Researcher: The target is enamine deaminase RidA from Burkholderiales: MTSFRINPASLNGEPSAYSNGILVKSSEVTLYVSGQIGVDTKGICSTDFESQTRQAWRNIEAILSEAEMTLKDIVKTTIFLVNSTDYPSFAKVRTEVLKGHKPASTLVYVSALVKPEWKVEIDVIASR

The starting minibinder is: SRDQEAILAALRAIAKKDEEEQDRLIDALARRIAGSPELTQAFVDVMVDADRMGEVMQVGFRLADRVKEVQRELAQ

A model of the two together, with the target as the first chain:
């Protein structure tokens, strides 16, 4: 599978942790990952936003691993945040976790997730 | 907005300083931002724009961490 980042000059600037587009020319497998929240294997959700975000990424990584994939195989993320003031913390964790990998991305603020203590949900599409 | 423009200009200026001066300026700016919901929102909006444009993000992340630390102190 070969993928390419698409960042037209006409859009001015290159995003720091995502791409304006990802072109996938051929793919043998595509994995759709259900939106992941910051709940661990024991059902515990931290009260801390950064901790919830890191747990959501660990959950994604575990699902990818079952499909013999890694975070490098992510081509698209969709991110739901409840509090706009959490954006900088989310962007920091994303930069650390993805280690220079820049999938296509949508991020929106929502009034609530399914439970009020959930602060972040991350939906992923992966391909290799 | 004027607040967003001022915060972005400050981030760019801080990014040019040595590490010791960056720490002092980040702390001072964080204390101003944490004390104002209006400035907090302006800072968040700047980070969204800066992330899209791919600039000053490392200084911005350090500022965001410090703002949260100061906000926790003020809530005690």
């Amino acid at each position: 599978m070969t993928s390419f980042r698409i960042n037209p000059a006409s859009l001015n600037g290159e995003p720091s942790a995502y791409s304006n587009g990802i072109l996938v020319k051929s793919s043998e497998v595509t994995l759709y990952v259900s939106g992941q929240i910051g709940v661990d294997t024991k059902g515990i959700c931290s009260t801390d936003f950064e901790s919830q975000t890191r747990q959501a990424w660990r959950n994604i990584e575990a699902i990818l691993s079952e499909a013999e994939m890694t975070l490098k195989d992510i081509v698209k993320t969709t991110i739901f945040l409840v509090n706009s003031t959490d954006y900088p913390s989310f962007a920091k964790v994303r930069t650390e976790v993805l280690k220079g990998h820049k999938p296509a991305s949508t991020l929106v603020y929502v009034s609530a997730l399914v439970k009020p203590e959930w602060k972040v949900e991350i939906d992923v599409i992966a391909s290799r | 907005s004027r607040d967003q423009e001022a915060i972005l200009a400050a981030l760019r200026a801080i990014a040019k300083k040595d590490e010791e001066e960056q720490d002092r300026l980040i702390d001072a700016l964080a204390r101003r931002i944490a004390g104002s919901p209006e400035l907090t929102q302006a800072f968040v909006d700047v980070m969204v724009d800066a992330d899209r444009m791919g600039e000053v993000m490392q200084v911005g992340f350090r500022l965001a961490d410090r703002v949260k630390e100061v906000q926790r102190e003020l809530a005690q």

Modeller: All structures and outcomes here are computed predictions, with no experimental check.

Researcher: Does the V44A/M47A/A64G variant bind more tightly than the starting design?

Modeller: No, it is predicted to bind far less tightly. Binder V44 and M47 on helix 3 and A64 on helix 4 originally surround target P88, with V44 also touching target S84 and T85. With all three trimmed, the binder cannot be reliably placed. Lost nonpolar packing around the proline is a likely cause, and glycine may also loosen the helix.

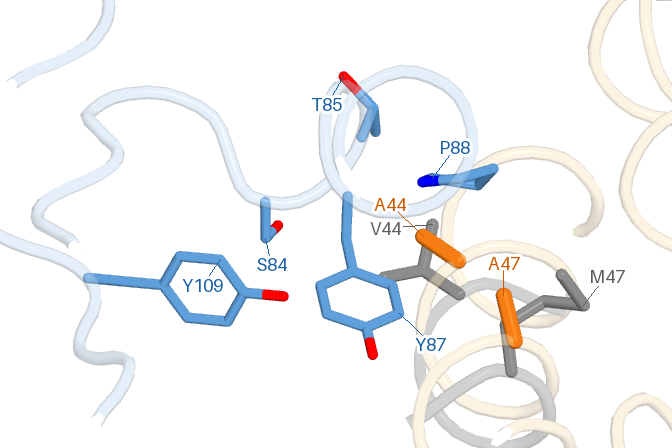
V44A and M47A near target S84, T85 and P88, with old side chains gray, new ones orange and target residues blue. Each close-up shows one of several predicted models, with close polar atoms joined by dashes; a bond that most other predictions lack is treated as absent in the text.

Researcher: Does K68H, on helix 4, make this a better binder?

Modeller: No, the prediction is about the same. Binder K68 forms a salt bridge with target D86, whereas histidine finds no lasting partner, and binder D65 stops resting against target K92. That bridge to D86 appears dispensable. The starting design stays.

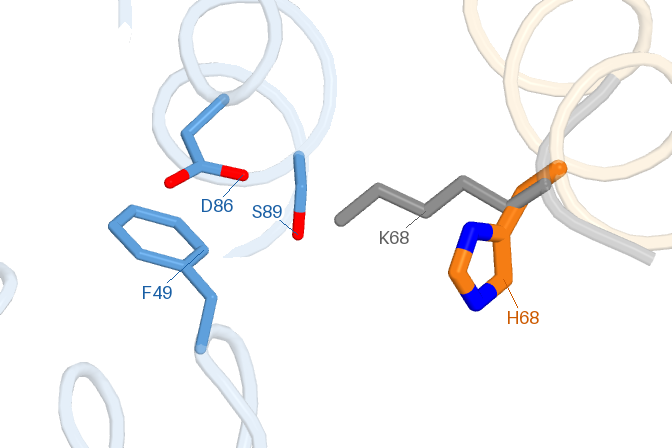
K68H beside target D86 and S89.

Researcher: Any binding penalty from V48I/F61V/K68R?

Modeller: Yes, a predicted penalty. Binder I48 touches target Y87 as valine does. On helix 4, however, binder F61 spans target A91, K92 and T95, while V61 reaches only K92. Binder R68 gives up the bridge to target D86 and lies against S89, near the similarly charged K92. Either lost coverage or repulsion could hurt; this step cannot separate them.

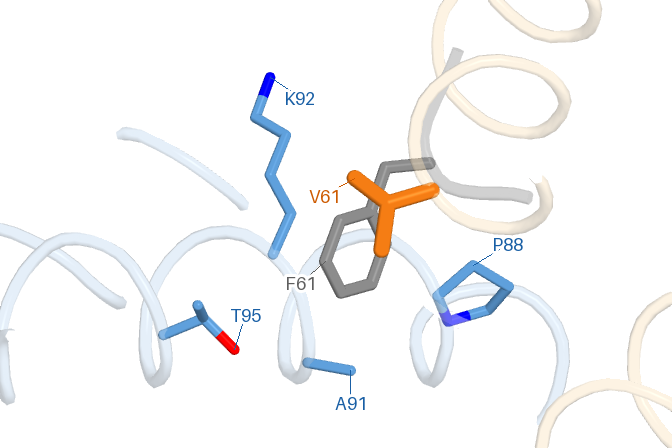
F61V facing target A91, K92 and T95.

Researcher: Can the V44I variant out-bind the best design so far?

Modeller: No, it ties in the prediction. Both side chains touch target S84, T85 and P88, so the extra carbon reaches nothing new. Binder Q41 loses its hydrogen bond to target S84, while binder D65 loses both its packing against target K92 and its unfavorable closeness to target E50. Valine stays.

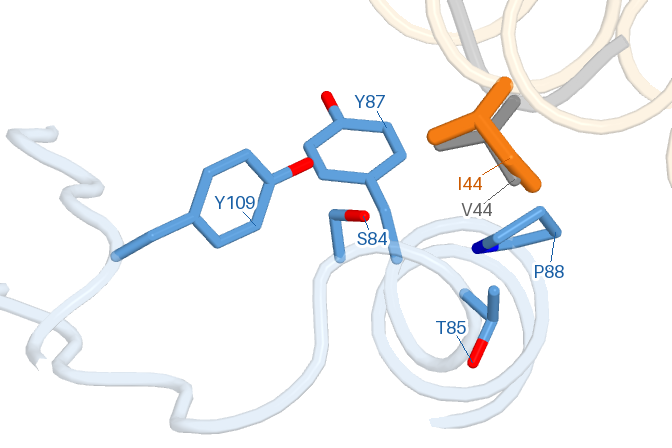
V44I against target S84, T85 and P88.

Researcher: How would binding shift if helix 3 took on D51E?

Modeller: It is predicted to strengthen, and E51 is carried forward. Both acids form a salt bridge with target R94, a hydrogen bond to target Y87 and a backbone-to-backbone bond with target S16. Glutamate gives up another hydrogen bond to S16 and the packing against Y87, which binder M47 now touches. Its longer reach may place the charge more comfortably, though the contacts alone don't explain the gain.

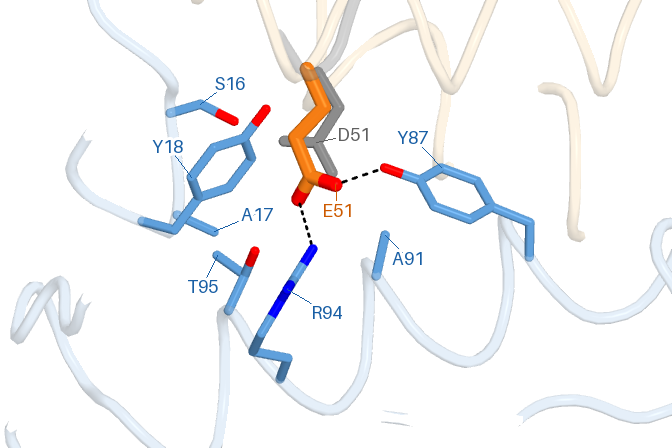
D51E among target S16, Y87 and R94.

Researcher: Does adding M53K give tighter binding than the best design so far?

Modeller: Yes, the modelled binding is tighter, and K53 is kept. At this helix 3 position, methionine only grazes target loop residues N12, G13 and E14, and lysine only grazes N12 and E14. Elsewhere, binder T40, F43 and E51 gain packing against target T85, P88 and Y87, respectively. A positive charge near E14 might help, or the binder may simply settle better.

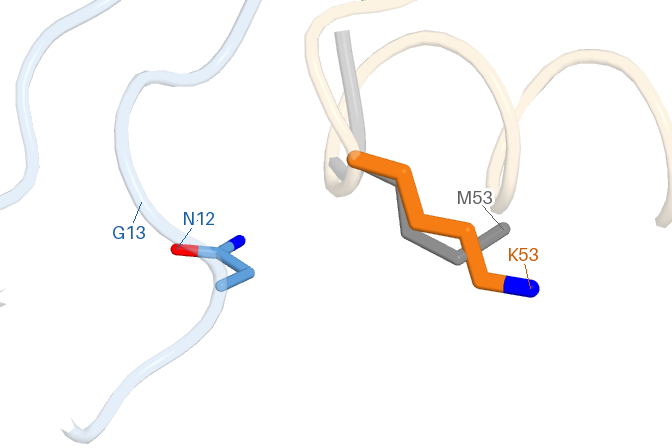
M53K near target N12 and G13.

Researcher: Does V48A/R52N/D65L improve the binder?

Modeller: No, it is predicted to be far worse, with no dependable bound arrangement. Beforehand, binder V48 rests on target Y87, binder R52 brushes target N12, P15 and Y18, and binder D65 forms a salt bridge with target K92. Removing nonpolar bulk and a charge pair together may be too much, but no single substitution can be blamed.

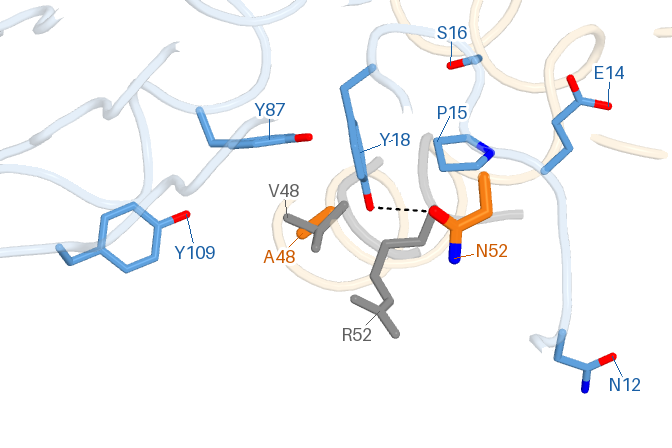
R52N and V48A near target N12, P15, Y18 and Y87.

Researcher: Is there a penalty for Q41W/E51A/F61W?

Modeller: Yes, a large computed one. Binder W41, on helix 3, loses glutamine's hydrogen bond to target S84 without finding a stable replacement. Binder A51 keeps the backbone bond to target S16 but loses Y87 and R94. Binder W61 touches target A91 and K92 but no longer T95. Losing the acid plausibly matters, although the tryptophans may share the cost.

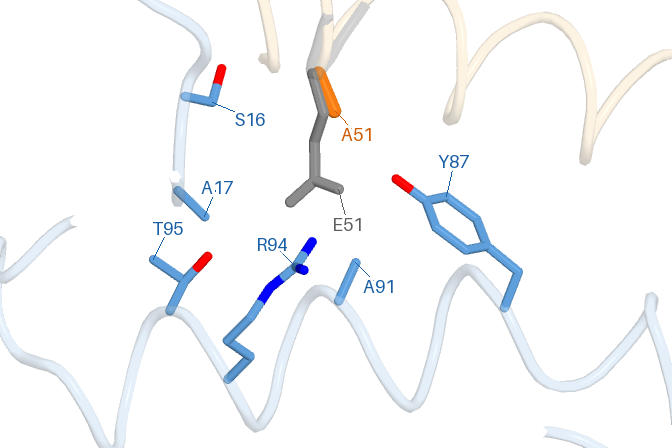
E51A among target S16, Y87 and R94.

Researcher: Can T40S/V44S/F61Y out-bind the best design so far?

Modeller: Yes, it is predicted to, and all three substitutions are carried forward. Binder S40, on helix 3, touches target T85 as threonine does. Binder S44 stays against target P88 and trades valine's packing on S84 and T85 for a hydrogen bond to the S84 backbone. Binder Y61 keeps the ring's contacts with target A91, K92 and T95 and adds a hydrogen bond to T95. The new hydroxyls seem well matched to these polar groups, though their separate contributions are unknown.

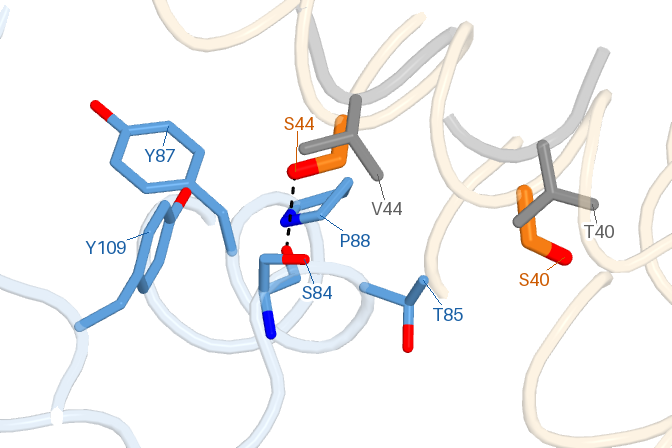
V44S and T40S beside target S84, T85 and P88.

Researcher: How would binding respond to the charge reversal K68E?

Modeller: It is not expected to shift much. Binder K68 pairs with target D86; glutamate instead pairs with target K92 and both touches and hydrogen-bonds to S89, while sitting near the negative target E50. With both charges nearby, this patch seems to accommodate either sign. Lysine stays.

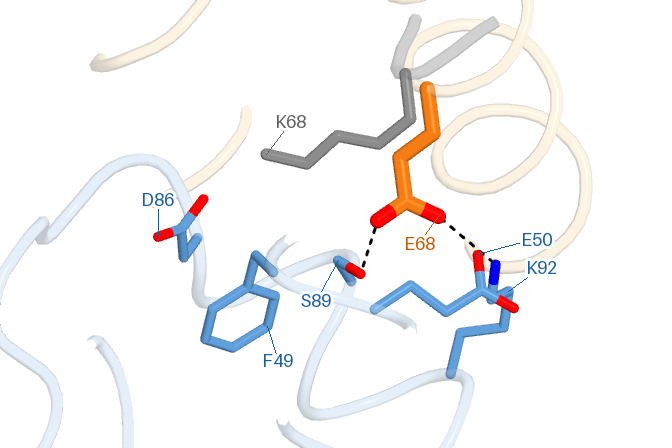
K68E among target E50, D86, S89 and K92.

Researcher: Does the E51R variant hold the target more tightly?

Modeller: No, far less tightly in the prediction. Binder E51 links target S16, Y87 and R94, and with arginine no trustworthy complex emerges. A long, positive side chain probably crowds this site and repels the R94 that glutamate attracts.

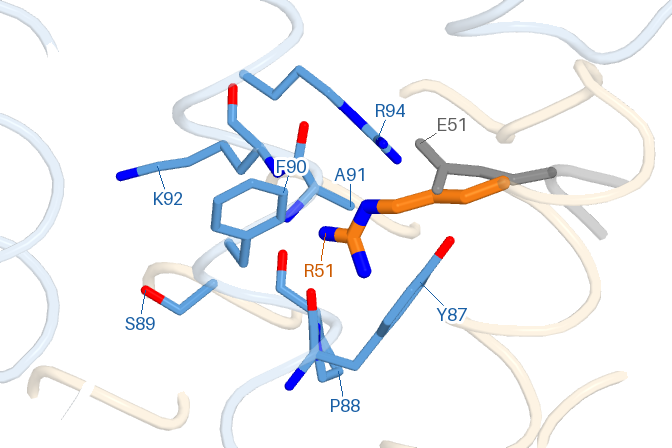
E51R laid onto the earlier design's pose, near target Y87 and R94.

Researcher: Does K68N make it a better binder?

Modeller: No, it is modelled as much the same, so lysine remains. Asparagine exchanges the salt bridge with target D86 for a hydrogen bond to target S89, again suggesting that this position needs no particular charge.

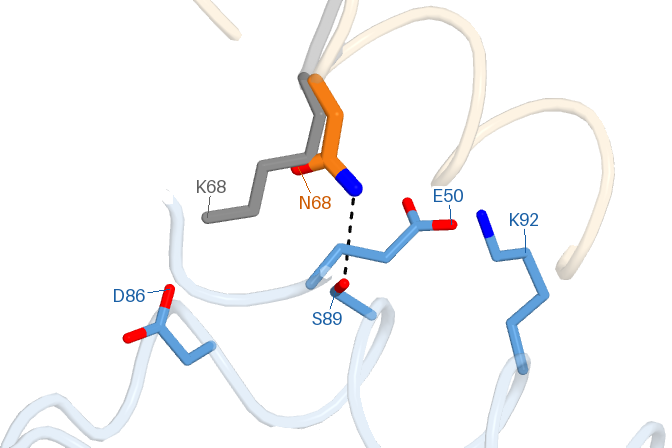
K68N near target D86 and S89.

Researcher: Any binding cost from Y61V?

Modeller: Yes, predicted binding is weaker. Valine keeps only target K92, losing A91 and T95 along with the hydrogen bond. Binder S40 and E51 lose packing against target T85 and Y87, and binder R72 loses a salt bridge with target D48. New contacts from binder Q41, G54 and M57 to target T85, E14 and S16, respectively, apparently don't compensate. The ring's reach along the target helix may help seat the whole binder.

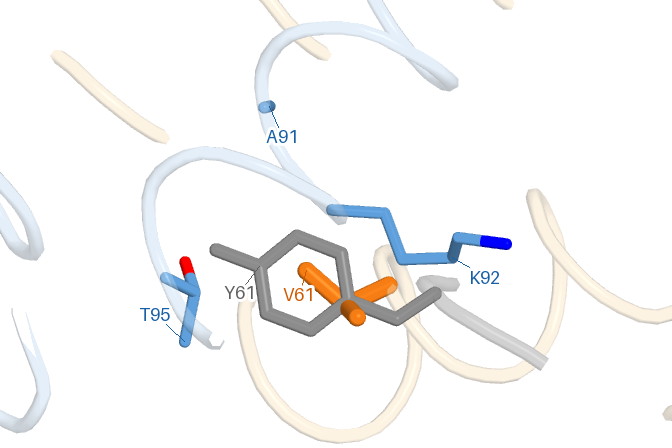
Y61V facing target A91, K92 and T95.

Researcher: Can the E51Y variant outdo the best design so far?

Modeller: No, its predicted binding falls far short. Tyrosine lies against target A17, Y18, Y87 and R94, but glutamate's salt bridge to R94, hydrogen bond to Y87 and backbone bond with S16 are gone. Aromatic packing seems a poor replacement for that polar network.

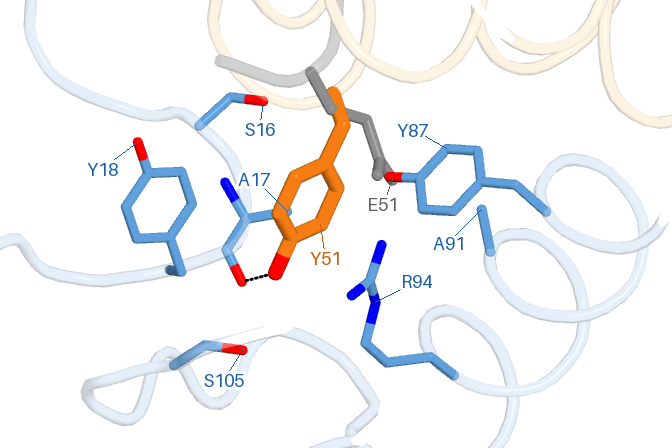
E51Y among target A17, Y18, Y87 and R94.

Researcher: How would binding shift with S44Y?

Modeller: It is expected to weaken sharply. Tyrosine touches target S84, T85 and P88 but lacks serine's bond to the S84 backbone. Binder S40 and F43 lose their packing, and binder Y61 loses its hydrogen bond to target T95. Since valine and isoleucine are tolerated without that backbone bond, the likelier problem is a ring too large for the space.

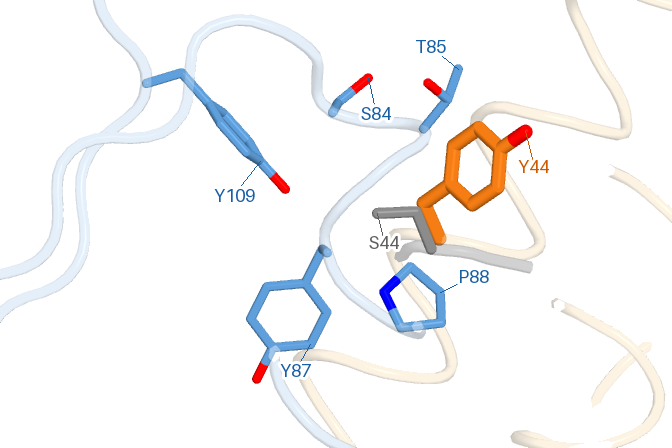
S44Y against target S84, T85 and P88.

Researcher: Does F43Y, on helix 3, tighten binding?

Modeller: No, the computed binding is about as tight. Either ring rests on target P88, and the added hydroxyl shows no target partner. Binder E51 and E55 gain contacts with target S16 without evident benefit, so phenylalanine stays.

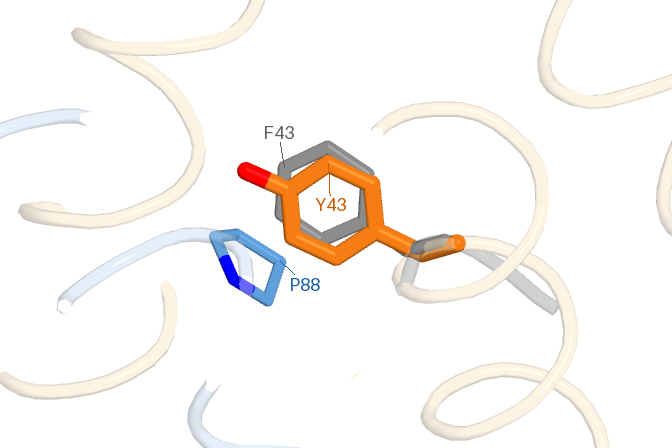
F43Y beside target P88.

Researcher: Which design is best overall?

Modeller: The one carrying T40S/V44S/D51E/M53K/F61Y, predicted to bind far better than the start: SRDQEAILAALRAIAKKDEEEQDRLIDALARRIAGSPELSQAFSDVMVDAERKGEVMQVGYRLADRVKEVQRELAQ

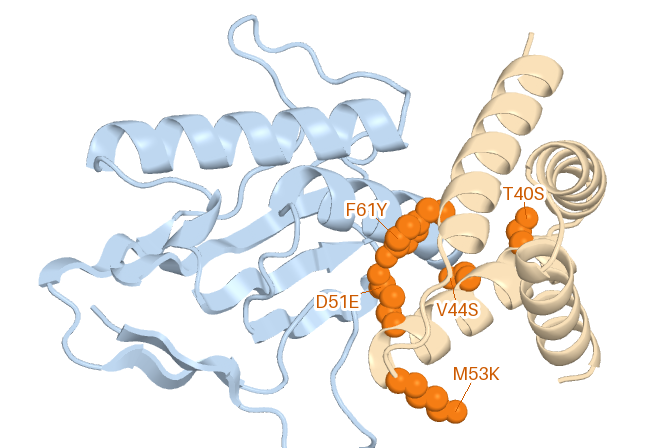
The final complex, with the target pale blue, the binder pale orange and side chains that differ from the start as orange spheres.

Researcher: What does this target want from a binder?

Modeller: The predictions favor an acid at binder position 51, preferably glutamate, to engage target R94 and Y87 while its backbone bonds to S16. At binder 61 they favor a ring spanning target A91, K92 and T95, with tyrosine adding a hydrogen bond. Binder 44 suits a compact side chain, such as serine bonding to the target S84 backbone. Nonpolar binder F43, M47, V48 and A64 cover target Y87 and P88. Lysine is preferred over methionine at binder 53, while 68 tolerates varied polar residues.

The predictions disfavor arginine or tyrosine at binder 51, tyrosine at 44 and valine at 61. Combined substitutions also caution against stripping the packing around target Y87 and P88, or removing binder D65's salt bridge to target K92.